This site on 5-formyltetrahydrofolate cyclo-ligase from Rhodospirillales poses a mixed chemical problem: an arginine-rich helical surface runs into aromatic side chains, with a loop alongside. A binder, here a nanobody, has to accommodate positive charge, rings and exposed backbone together. All structures and binding effects described here come from computational prediction, and none from measurement.

Target sequence: MTADKDSLRSHLRMDRRRAHHFWGGKAALQVQDHVLRHLEKSEDRIVAGYWPIGSEMDPRPLMMTLQDRGEHLALPVVTAIEAPLAFRSFTFADDLQPGLCSTQEPLPGQPFVRPTLLLVPLLGFDKRGFRLGQGGGYYDRTLADLRANGAIQAIGLAYAVQQIDKLPDEAHDQKLDAIVTEEGFIKP

Starting nanobody, numbered sequentially along its chain: QVQLQESGGGLVQAGGSLRLSCAASGSSGTIDIMGWYRQAPGKEREFVAGIVIDGITNYADSVKGRFTISRDNAKNTVYLQMNSLKPEDTAVYYCAVDVIDDSDPEGYDRPEPDYWGQGTQVTVSS

Modelled complex:
Amino acid sequence: MTADKDSLRSHLRMDRRRAHHFWGGKAALQVQDHVLRHLEKSEDRIVAGYWPIGSEMDPRPLMMTLQDRGEHLALPVVTAIEAPLAFRSFTFADDLQPGLCSTQEPLPGQPFVRPTLLLVPLLGFDKRGFRLGQGGGYYDRTLADLRANGAIQAIGLAYAVQQIDKLPDEAHDQKLDAIVTEEGFIKP
Amino acid sequence: QVQLQESGGGLVQAGGSLRLSCAASGSSGTIDIMGWYRQAPGKEREFVAGIVIDGITNYADSVKGRFTISRDNAKNTVYLQMNSLKPEDTAVYYCAVDVIDDSDPEGYDRPEPDYWGQGTQVTVSS
């Protein structure tokens, strides 16, 4: 089981990097368009994106468009190893700082906020809405925590090649509410 | 350190053909992706074609059906056969490669190609 996940992660990283090199900038715009076609306008939405690492699907075109429409943005902050992510308010005019896990994070002067929409990076996904991440478990813990305290929509962003027929899943895994690739919007 | 040696550029009339090649040397790891990018004056560099070590290819829409990418894994050499050339194909063409290096696993996940050639000019006259 664990060895299968590690082998799957290696294969998916290779596929994602190949897709990123071939399609990256165009795919990010296509993902933006697919999300916006399925996302109702909301003045009360707080959108937590992410600052992409490596070959992750780039959410920043989408985030910038949402900011330009007047929606509130946030970025994740690692507060402790193996803890749920926290989120700080963010605008594209703000500076960022290196975080605990080689991430880019808002400066400490930015207030903590509770997102209502979470954009989720991933290595792999299936049509059931399960995702495979880097193995740290941060988004599963974060979704469990956020869902225990209110409604939250979780949208995974990926390249189409990252789809698997059936991912290995565990009892604590959290499903995504949707997955968006350059090819379209997938509702599990 | 990977060194890339491009060749085959030049001046050609519209409708003509050119064949580019790029030999890679000095790699301590497996060259997984080999590809071609191009940059016209005043424009951003754009993807043209790529080929992975197992033979899977991809092409930009603007060149599909006219350009063919291939590679010789024994020589670590990638080729771009460019047919039915148009003035819009005029650009500097760059070879780029990605390497799988077990000693730097995070490097494999980088968003940009690992190594770039110096470029070769292709000019298509009308």
């Amino acid at each position: 089981m664990t060895a299968d996940k590690d082998s799957l992660r290696s294969h998916l990283r290779m596929d994602r990097r190949r897709a990123h090199h071939f399609w990256g900038g165009k795919a990010a715009l296509q993902v933006q368009d697919h999300v916006l076609r399925h996302l109702e306008k909301s003045e009360d939405r707080i959108v937590a994106g992410y600052w992409p690492i490596g070959s992750e699907m780039d959410p920043r075109p989408l985030m910038m468009t949402l900011q330009d429409r007047g929606e509130h943005l946030a970025l994740p902050v690692v507060t402790a190893i193996e803890a749920p992510l926290a989120f700080r308010s963010f605008t594209f005019a703000d500076d960022l700082q290196p975080g605990l896990c080689s991430t880019q994070e808002p400066l400490p002067g930015q207030p903590f906020v509770r997102p209502t929409l979470l954009l989720v990076p991933l290595l792999g996904f299936d049509k059931r809405g399960f995702r495979l991440g880097q193995g740290g478990g941060y988004y599963d813990r974060t979704l469990a925590d956020l869902r225990a305290n209110g409604a939250i929509q979780a949208i995974g962003l990926a390249y189409a090649v990252q789809q698997i027929d059936k991912l290995p899943d565990e009892a604590h895994d959290q499903k995504l509410d949707a997955i968006v690739t350059e090819e379209g919007f997938i509702k599990p | 350190q990977v060194q890339l040696q491009e060749s085959g550029g030049g001046l050609v009339q519209a409708g003509g053909s050119l064949r580019l090649s790029c030999a890679a040397s000095g790699s301590s790891g497996t060259i997984d992706i080999m590809g071609w990018y191009r940059q016209a004056p005043g424009k951003e560099r754009e993807f043209v074609a790529g080929i992975v070590i197992d033979g899977i290819t991809n092409y930009a829409d603007s060149v599909k059906g006219r350009f063919t990418i291939s590679r010789d894994n024994a020589k670590n050499t990638v080729y771009l056969q460019m047919n039915s050339l148009k003035p819009e194909d005029t650009a500097v063409y760059y070879c780029a490669v990605d390497v799988i290096d077990d000693s730097d696993p995070e490097g494999y996940d980088r968003p940009e190609p690992d190594y770039w050639g110096q470029g070769t000019q292709v000019t298509v006259s009308s």

Target residues are marked as such; all others belong to the nanobody. Each mutant is compared with the parent sequence, the best design up to that point.

The first mutant has serine in place of Pro111, a CDR3 residue resting against target Gly54. Predicted affinity is essentially unchanged, and proline stays. Serine touches the same glycine, suggesting that this contact does not need the proline ring.

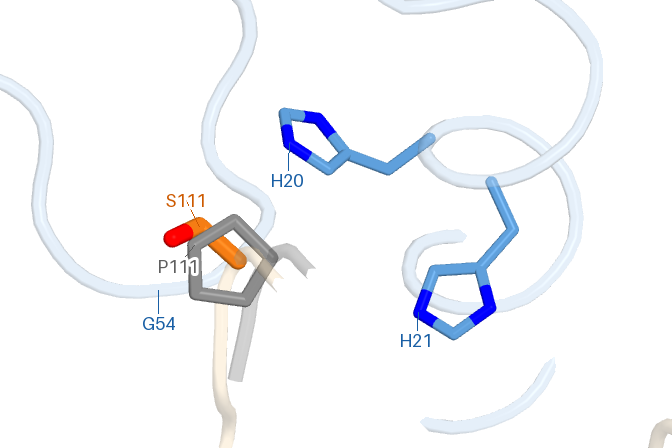
Serine (orange) in place of Pro111 (gray), with target His20, His21 and Gly54 (blue). Here and below, any dashes link polar atoms that lie close in one sampled model; the text follows the consensus of the predictions, so the two can differ.

Alanine in place of Pro113 removes a CDR3 ring that lies against target His21. This is predicted to impair binding severely. The mutant cannot be placed reliably on the target; proline may supply both contact surface and a useful restraint on the loop.

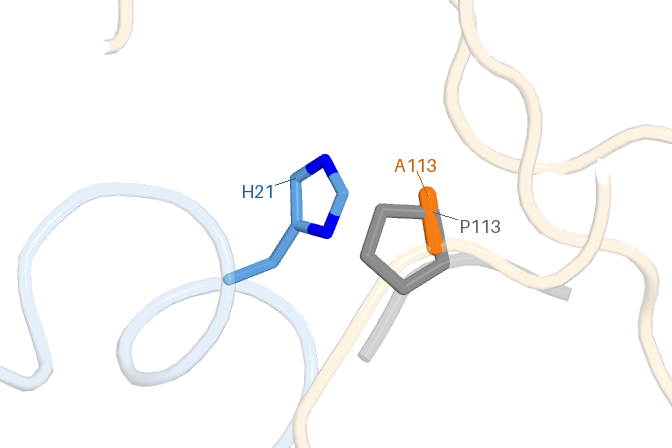
Alanine in place of Pro113, with target His21.

Glutamate in place of Asp109 lengthens a CDR3 side chain that forms a salt bridge with target Arg16, in a residue that also touches target Gly54 and hydrogen-bonds to target Ser55. Predicted affinity decreases sharply, and no dependable binding arrangement emerges. Since the charge is preserved, the extra methylene probably upsets the geometry.

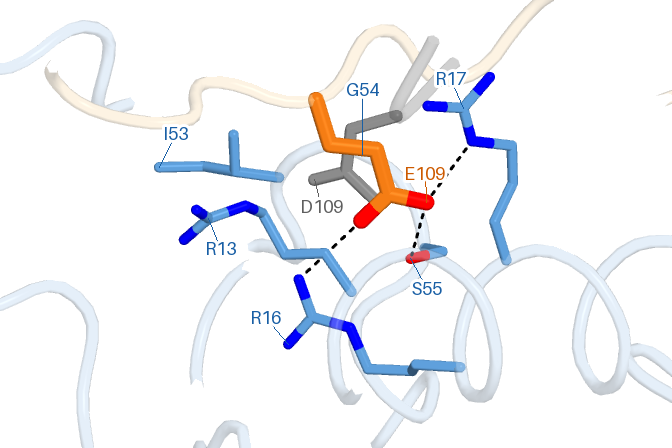
Glutamate in place of Asp109, with target Arg16, Gly54 and Ser55.

Isoleucine in place of Pro111 puts a branched hydrocarbon at the contact with target Gly54. The mutation is predicted to be harmful. The modelled complex is too uncertain to show why, though isoleucine may be too bulky where serine fits.

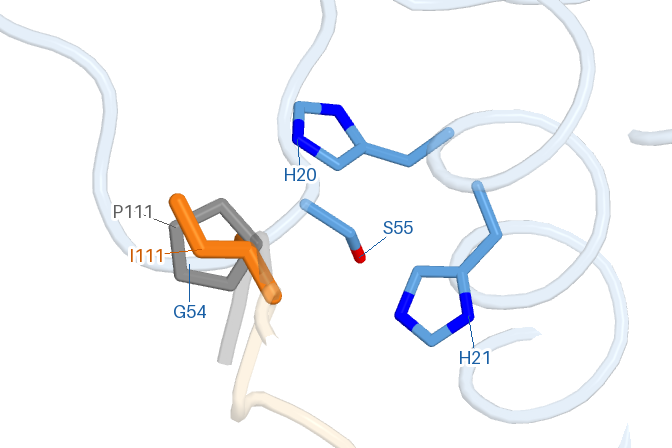
Isoleucine in place of Pro111, with target His20, His21, Gly54 and Ser55.

In CDR2, threonine in place of Val52 exchanges a methyl for a hydroxyl on a side chain touching target Arg18. Predicted affinity increases, and this mutant becomes the parent sequence. Thr52 touches both target Arg18 and target Phe22, while Asn58 gains a hydrogen bond to that phenylalanine's backbone. A similar shape with more polarity may suit this boundary between charged and aromatic groups.

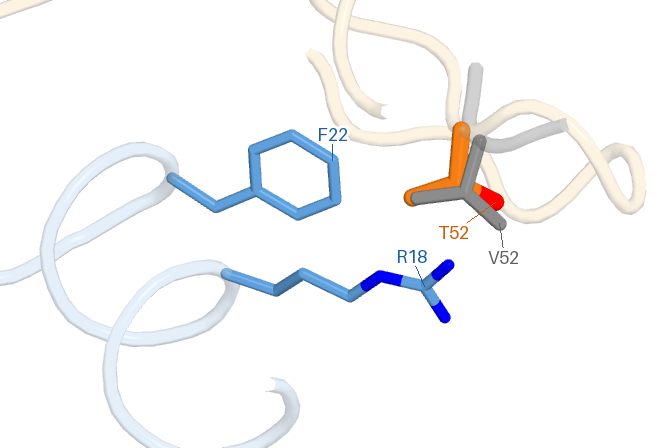
Threonine in place of Val52, with target Arg18 and Phe22.

Tyrosine in place of Asp109 sets an aromatic ring where a carboxylate engages target Arg16 and Ser55. It is predicted to impair binding. The tyrosine lies against target Ile53 and Ser102 and other contacts shift, which apparently fails to repay the lost salt bridge and hydrogen bond.

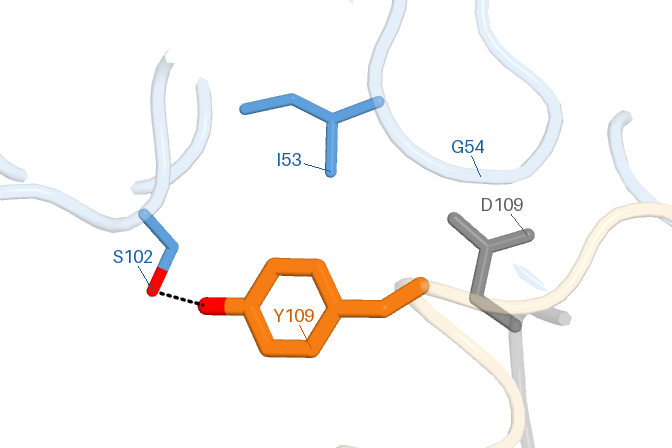
Tyrosine in place of Asp109, with target Ile53, Gly54 and Ser102 and the old binder overlaid on the new pose.

The next mutant combines serine in place of Tyr108, tyrosine in place of Pro111 and isoleucine in place of Pro113. Tyr108 hydrogen-bonds through its backbone to target Arg17, and the prolines touch target Gly54 and His21, respectively. Predicted affinity decreases. Those contacts survive, Tyr111 also reaches target His20 and Tyr37 bonds to the backbone of target His21, but Ile100 loses target Met14. Bulk at 111 may contribute, although no single mutation can be blamed.

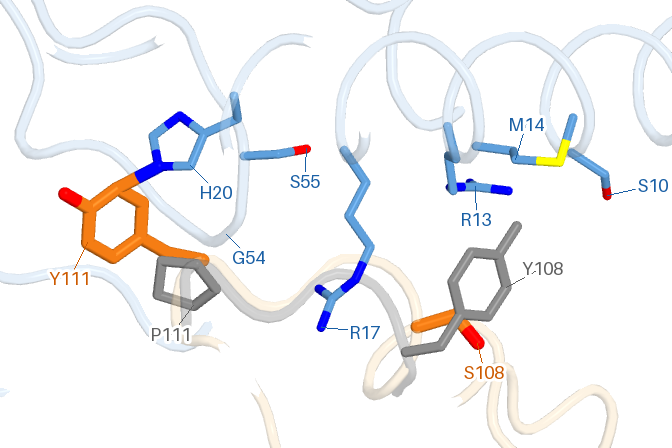
Tyrosine in place of Pro111 and serine in place of Tyr108, with target Met14, Arg17, His20 and Gly54.

Alanine in place of Pro111 leaves just a methyl group where the ring meets target Gly54. This is predicted to be helpful, and it joins Thr52 in the parent sequence. Ala111 keeps the contact and adds a backbone hydrogen bond to target His21. Removing proline frees a backbone NH, but serine does so too without a predicted gain in the earlier background, so a small nonpolar side chain may also matter.

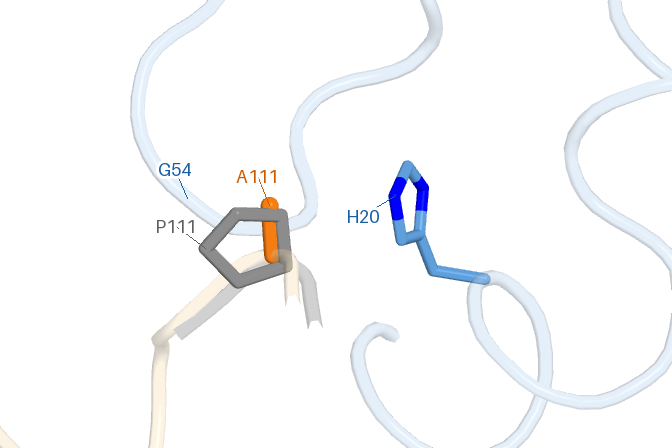
Alanine in place of Pro111, with target His20 and Gly54.

Isoleucine in place of Val99 enlarges a CDR3 residue that only grazes target Arg17. The mutation is predicted to be harmless but no improvement, so valine stays. Isoleucine remains just as peripheral, which probably explains the result, even though the Pro105 backbone gains a hydrogen bond to target Ser10.

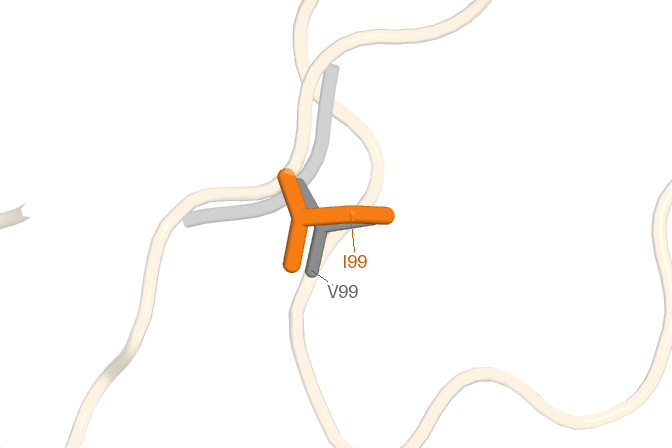
Isoleucine in place of Val99, with no target residue near enough to draw.

Glycine in place of Asp32, proline in place of Asp54 and serine in place of Asn58 alter CDR1 and CDR2 together. Both aspartates form salt bridges with target Arg18, while Asn58 contacts target Phe22 and Trp23. Predicted affinity decreases greatly, leaving no trustworthy model of the complex. Lost charge pairing is a plausible cause, but it cannot be separated from altered loop shape or the loss of asparagine.

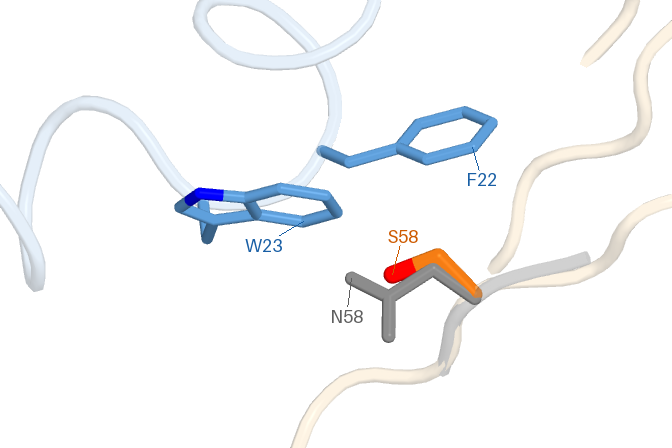
Serine in place of Asn58, with target Phe22 and Trp23 and the mutant overlaid on the earlier pose.

Glutamate in place of Asp109 returns, now alongside Thr52 and Ala111, with the aspartate still engaging target Arg16 and Ser55. It is again predicted to be harmful. Glu109 forms salt bridges with target Arg13 and Arg16 but holds target Ser55 only backbone to backbone. The shorter side chain's hydrogen bonding seems worth more than an added charge pair.

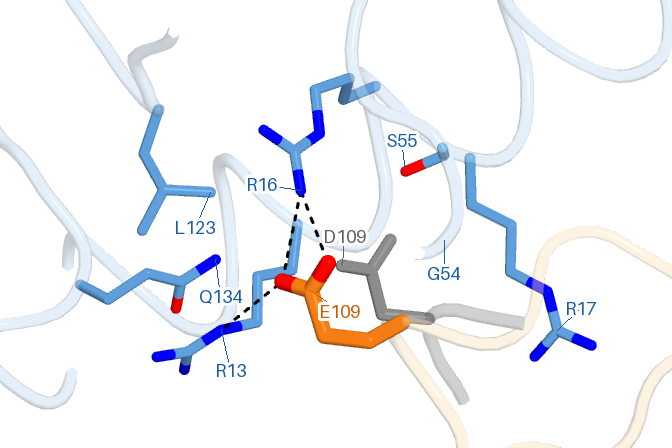
Glutamate in place of Asp109, with target Arg13, Arg16 and Ser55.

Another CDR3 mutant carries threonine in place of Gly107, asparagine in place of Tyr108 and serine in place of Arg110. All border target Arg17: Gly107 brushes it, Tyr108 leans on it, and both Tyr108 and Arg110 bond to it through their backbones, with Arg110 bringing its positive charge close. The combination is predicted to improve binding and becomes the parent sequence.

Asn108 keeps its backbone bond, Val99 gains one to target Arg17, and the Ser110 backbone bonds to target His21. Meanwhile Asp98 loses its salt bridge to target Arg17, and Ile33 and Pro113 no longer press against target His21. Relief of repulsion between arginines is a likely benefit, though none of the mutations is tested alone.

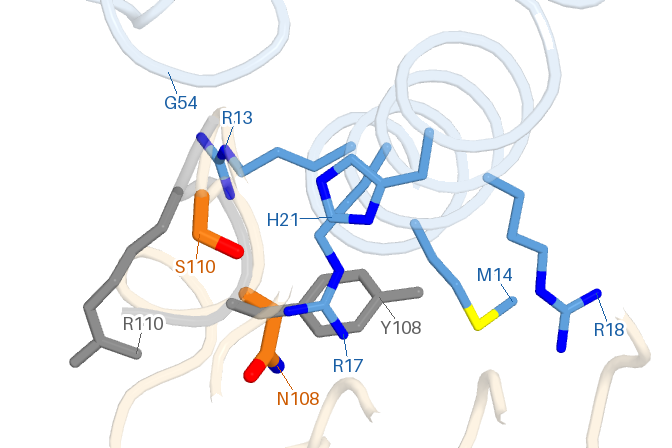
Serine in place of Arg110 and asparagine in place of Tyr108, with target Arg17 and His21.

Threonine in place of Asp32 neutralizes the CDR1 salt-bridge partner of target Arg18. A large decrease in predicted affinity follows. No reliable pose is found, but this single mutation suggests that the carboxylate is an anchor for which a hydroxyl cannot substitute.

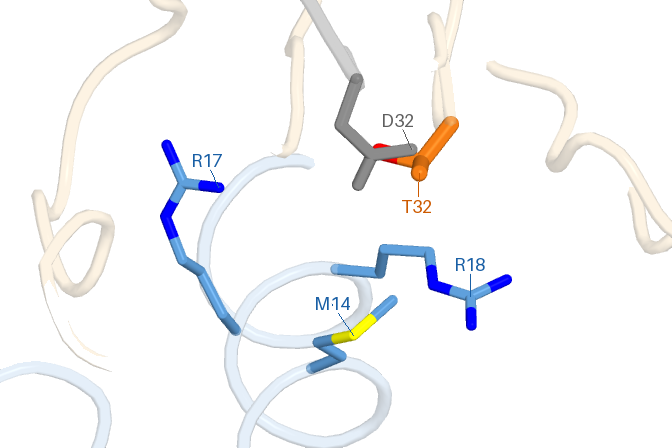
Threonine in place of Asp32, with target Met14, Arg17 and Arg18.

Lysine in place of Asp32 comes with two reversions, arginine in place of Ser110 and proline in place of Ala111. Asp32 pairs with target Arg18, the other two make backbone bonds to target His21, and Ala111 touches target Gly54. The set is predicted to be very harmful. The nanobody sits differently: Lys32 has no stable partner, Arg110 keeps the backbone bond and Pro111 only skims target His21. Charge reversal near target Arg18 probably contributes, as may the reversions.

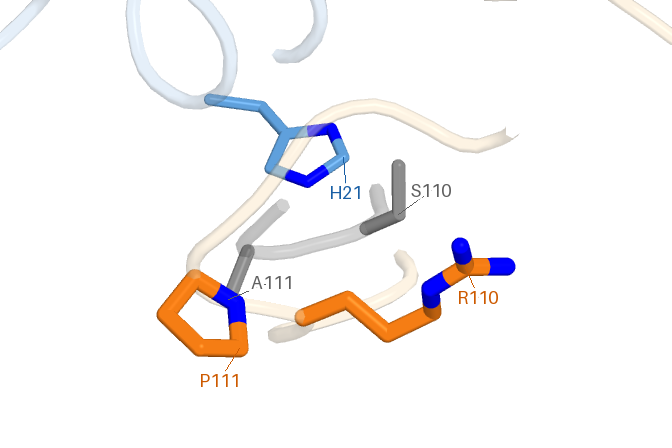
Proline in place of Ala111 and arginine in place of Ser110, with target His21 and the old binder overlaid on the new pose.

Next come proline in place of Thr52, leucine in place of Asp98 and methionine in place of Glu112. Thr52 touches target Arg18 and Phe22; Asp98 touches target Arg17 and hydrogen-bonds to target His21, which Glu112 scarcely reaches. Together they are predicted to impair binding greatly. Pro52 loses the arginine contact, Leu98 loses the hydrogen bond, Phe47 leaves target Phe22, and Val99 and Asn108 release target Arg17. New contacts, including Met112 backbone bonds to target Arg17 and His21, seem not to compensate, and removing two acids may also be costly on so positive a surface.

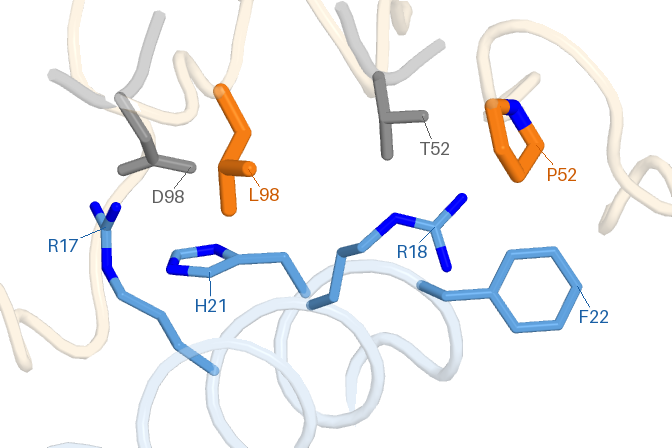
Leucine in place of Asp98 and proline in place of Thr52, with target Arg17, Arg18, His21 and Phe22.

Tryptophan in place of Ile100, glutamine in place of Pro105 and tyrosine in place of Glu106 enlarge CDR3 residues that, between them, lightly touch target Ser10, Arg13, Met14 and Arg17. Predicted affinity decreases. Trp100 lies against target Arg13 and Met14, Gln105 hydrogen-bonds to target Ser10, Tyr106 meets target Arg13 and Asp98 regains its salt bridge. These added contacts do not explain the decline.

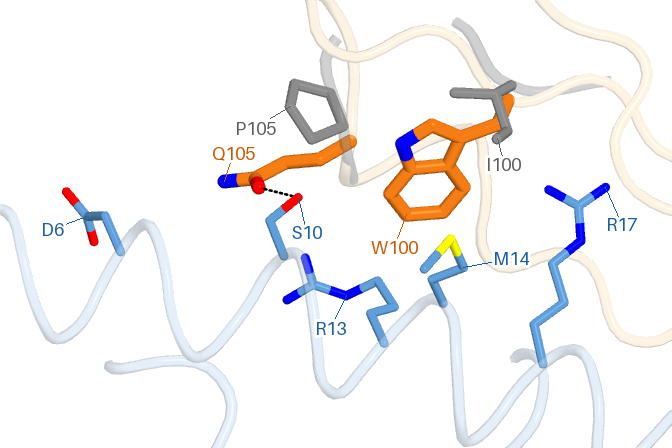
Glutamine in place of Pro105 and tryptophan in place of Ile100, with target Ser10, Arg13 and Met14.

The best design carries Thr52, Thr107, Asn108, Ser110 and Ala111. Its predicted affinity is far above that of the starting nanobody, and its interface is modelled with confidence.

Final sequence: QVQLQESGGGLVQAGGSLRLSCAASGSSGTIDIMGWYRQAPGKEREFVAGITIDGITNYADSVKGRFTISRDNAKNTVYLQMNSLKPEDTAVYYCAVDVIDDSDPETNDSAEPDYWGQGTQVTVSS

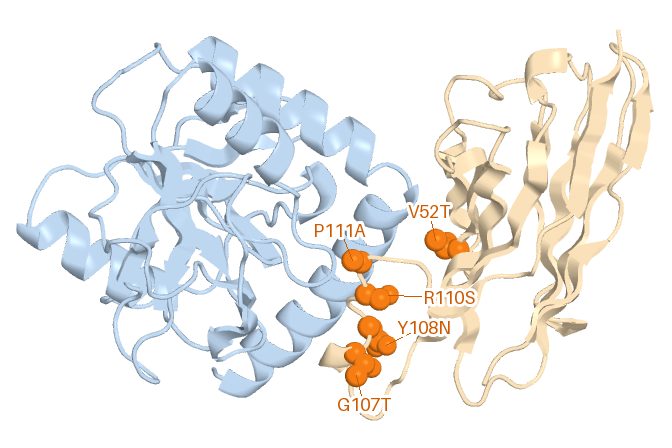
The final complex, with the target pale blue, the nanobody pale orange and its mutated side chains as orange spheres.

The predictions favor well-placed acids facing the target's positive charges. The clearest cases are Asp32 against target Arg18 and Asp109 against target Arg16 and Ser55, where even glutamate falls short. Asp54, Asp61 and Asp114 also pair with target Arg18, Lys26 and Arg17, respectively, though none is tested alone. Around target Phe22, the favored surface combines hydrophobic Ile33 and Phe47 with polar Thr52 and Asn58.

In CDR3, the predictions favor alanine at 111, proline at 113 and, as a group, compact neutral polar residues at 107, 108 and 110, with the loop's backbone hydrogen-bonding to target Arg17 and His21. They argue against removing the anchoring aspartates, placing positive charge beside the target's arginines, putting bulk at 111, or enlarging peripheral residues merely to add contacts.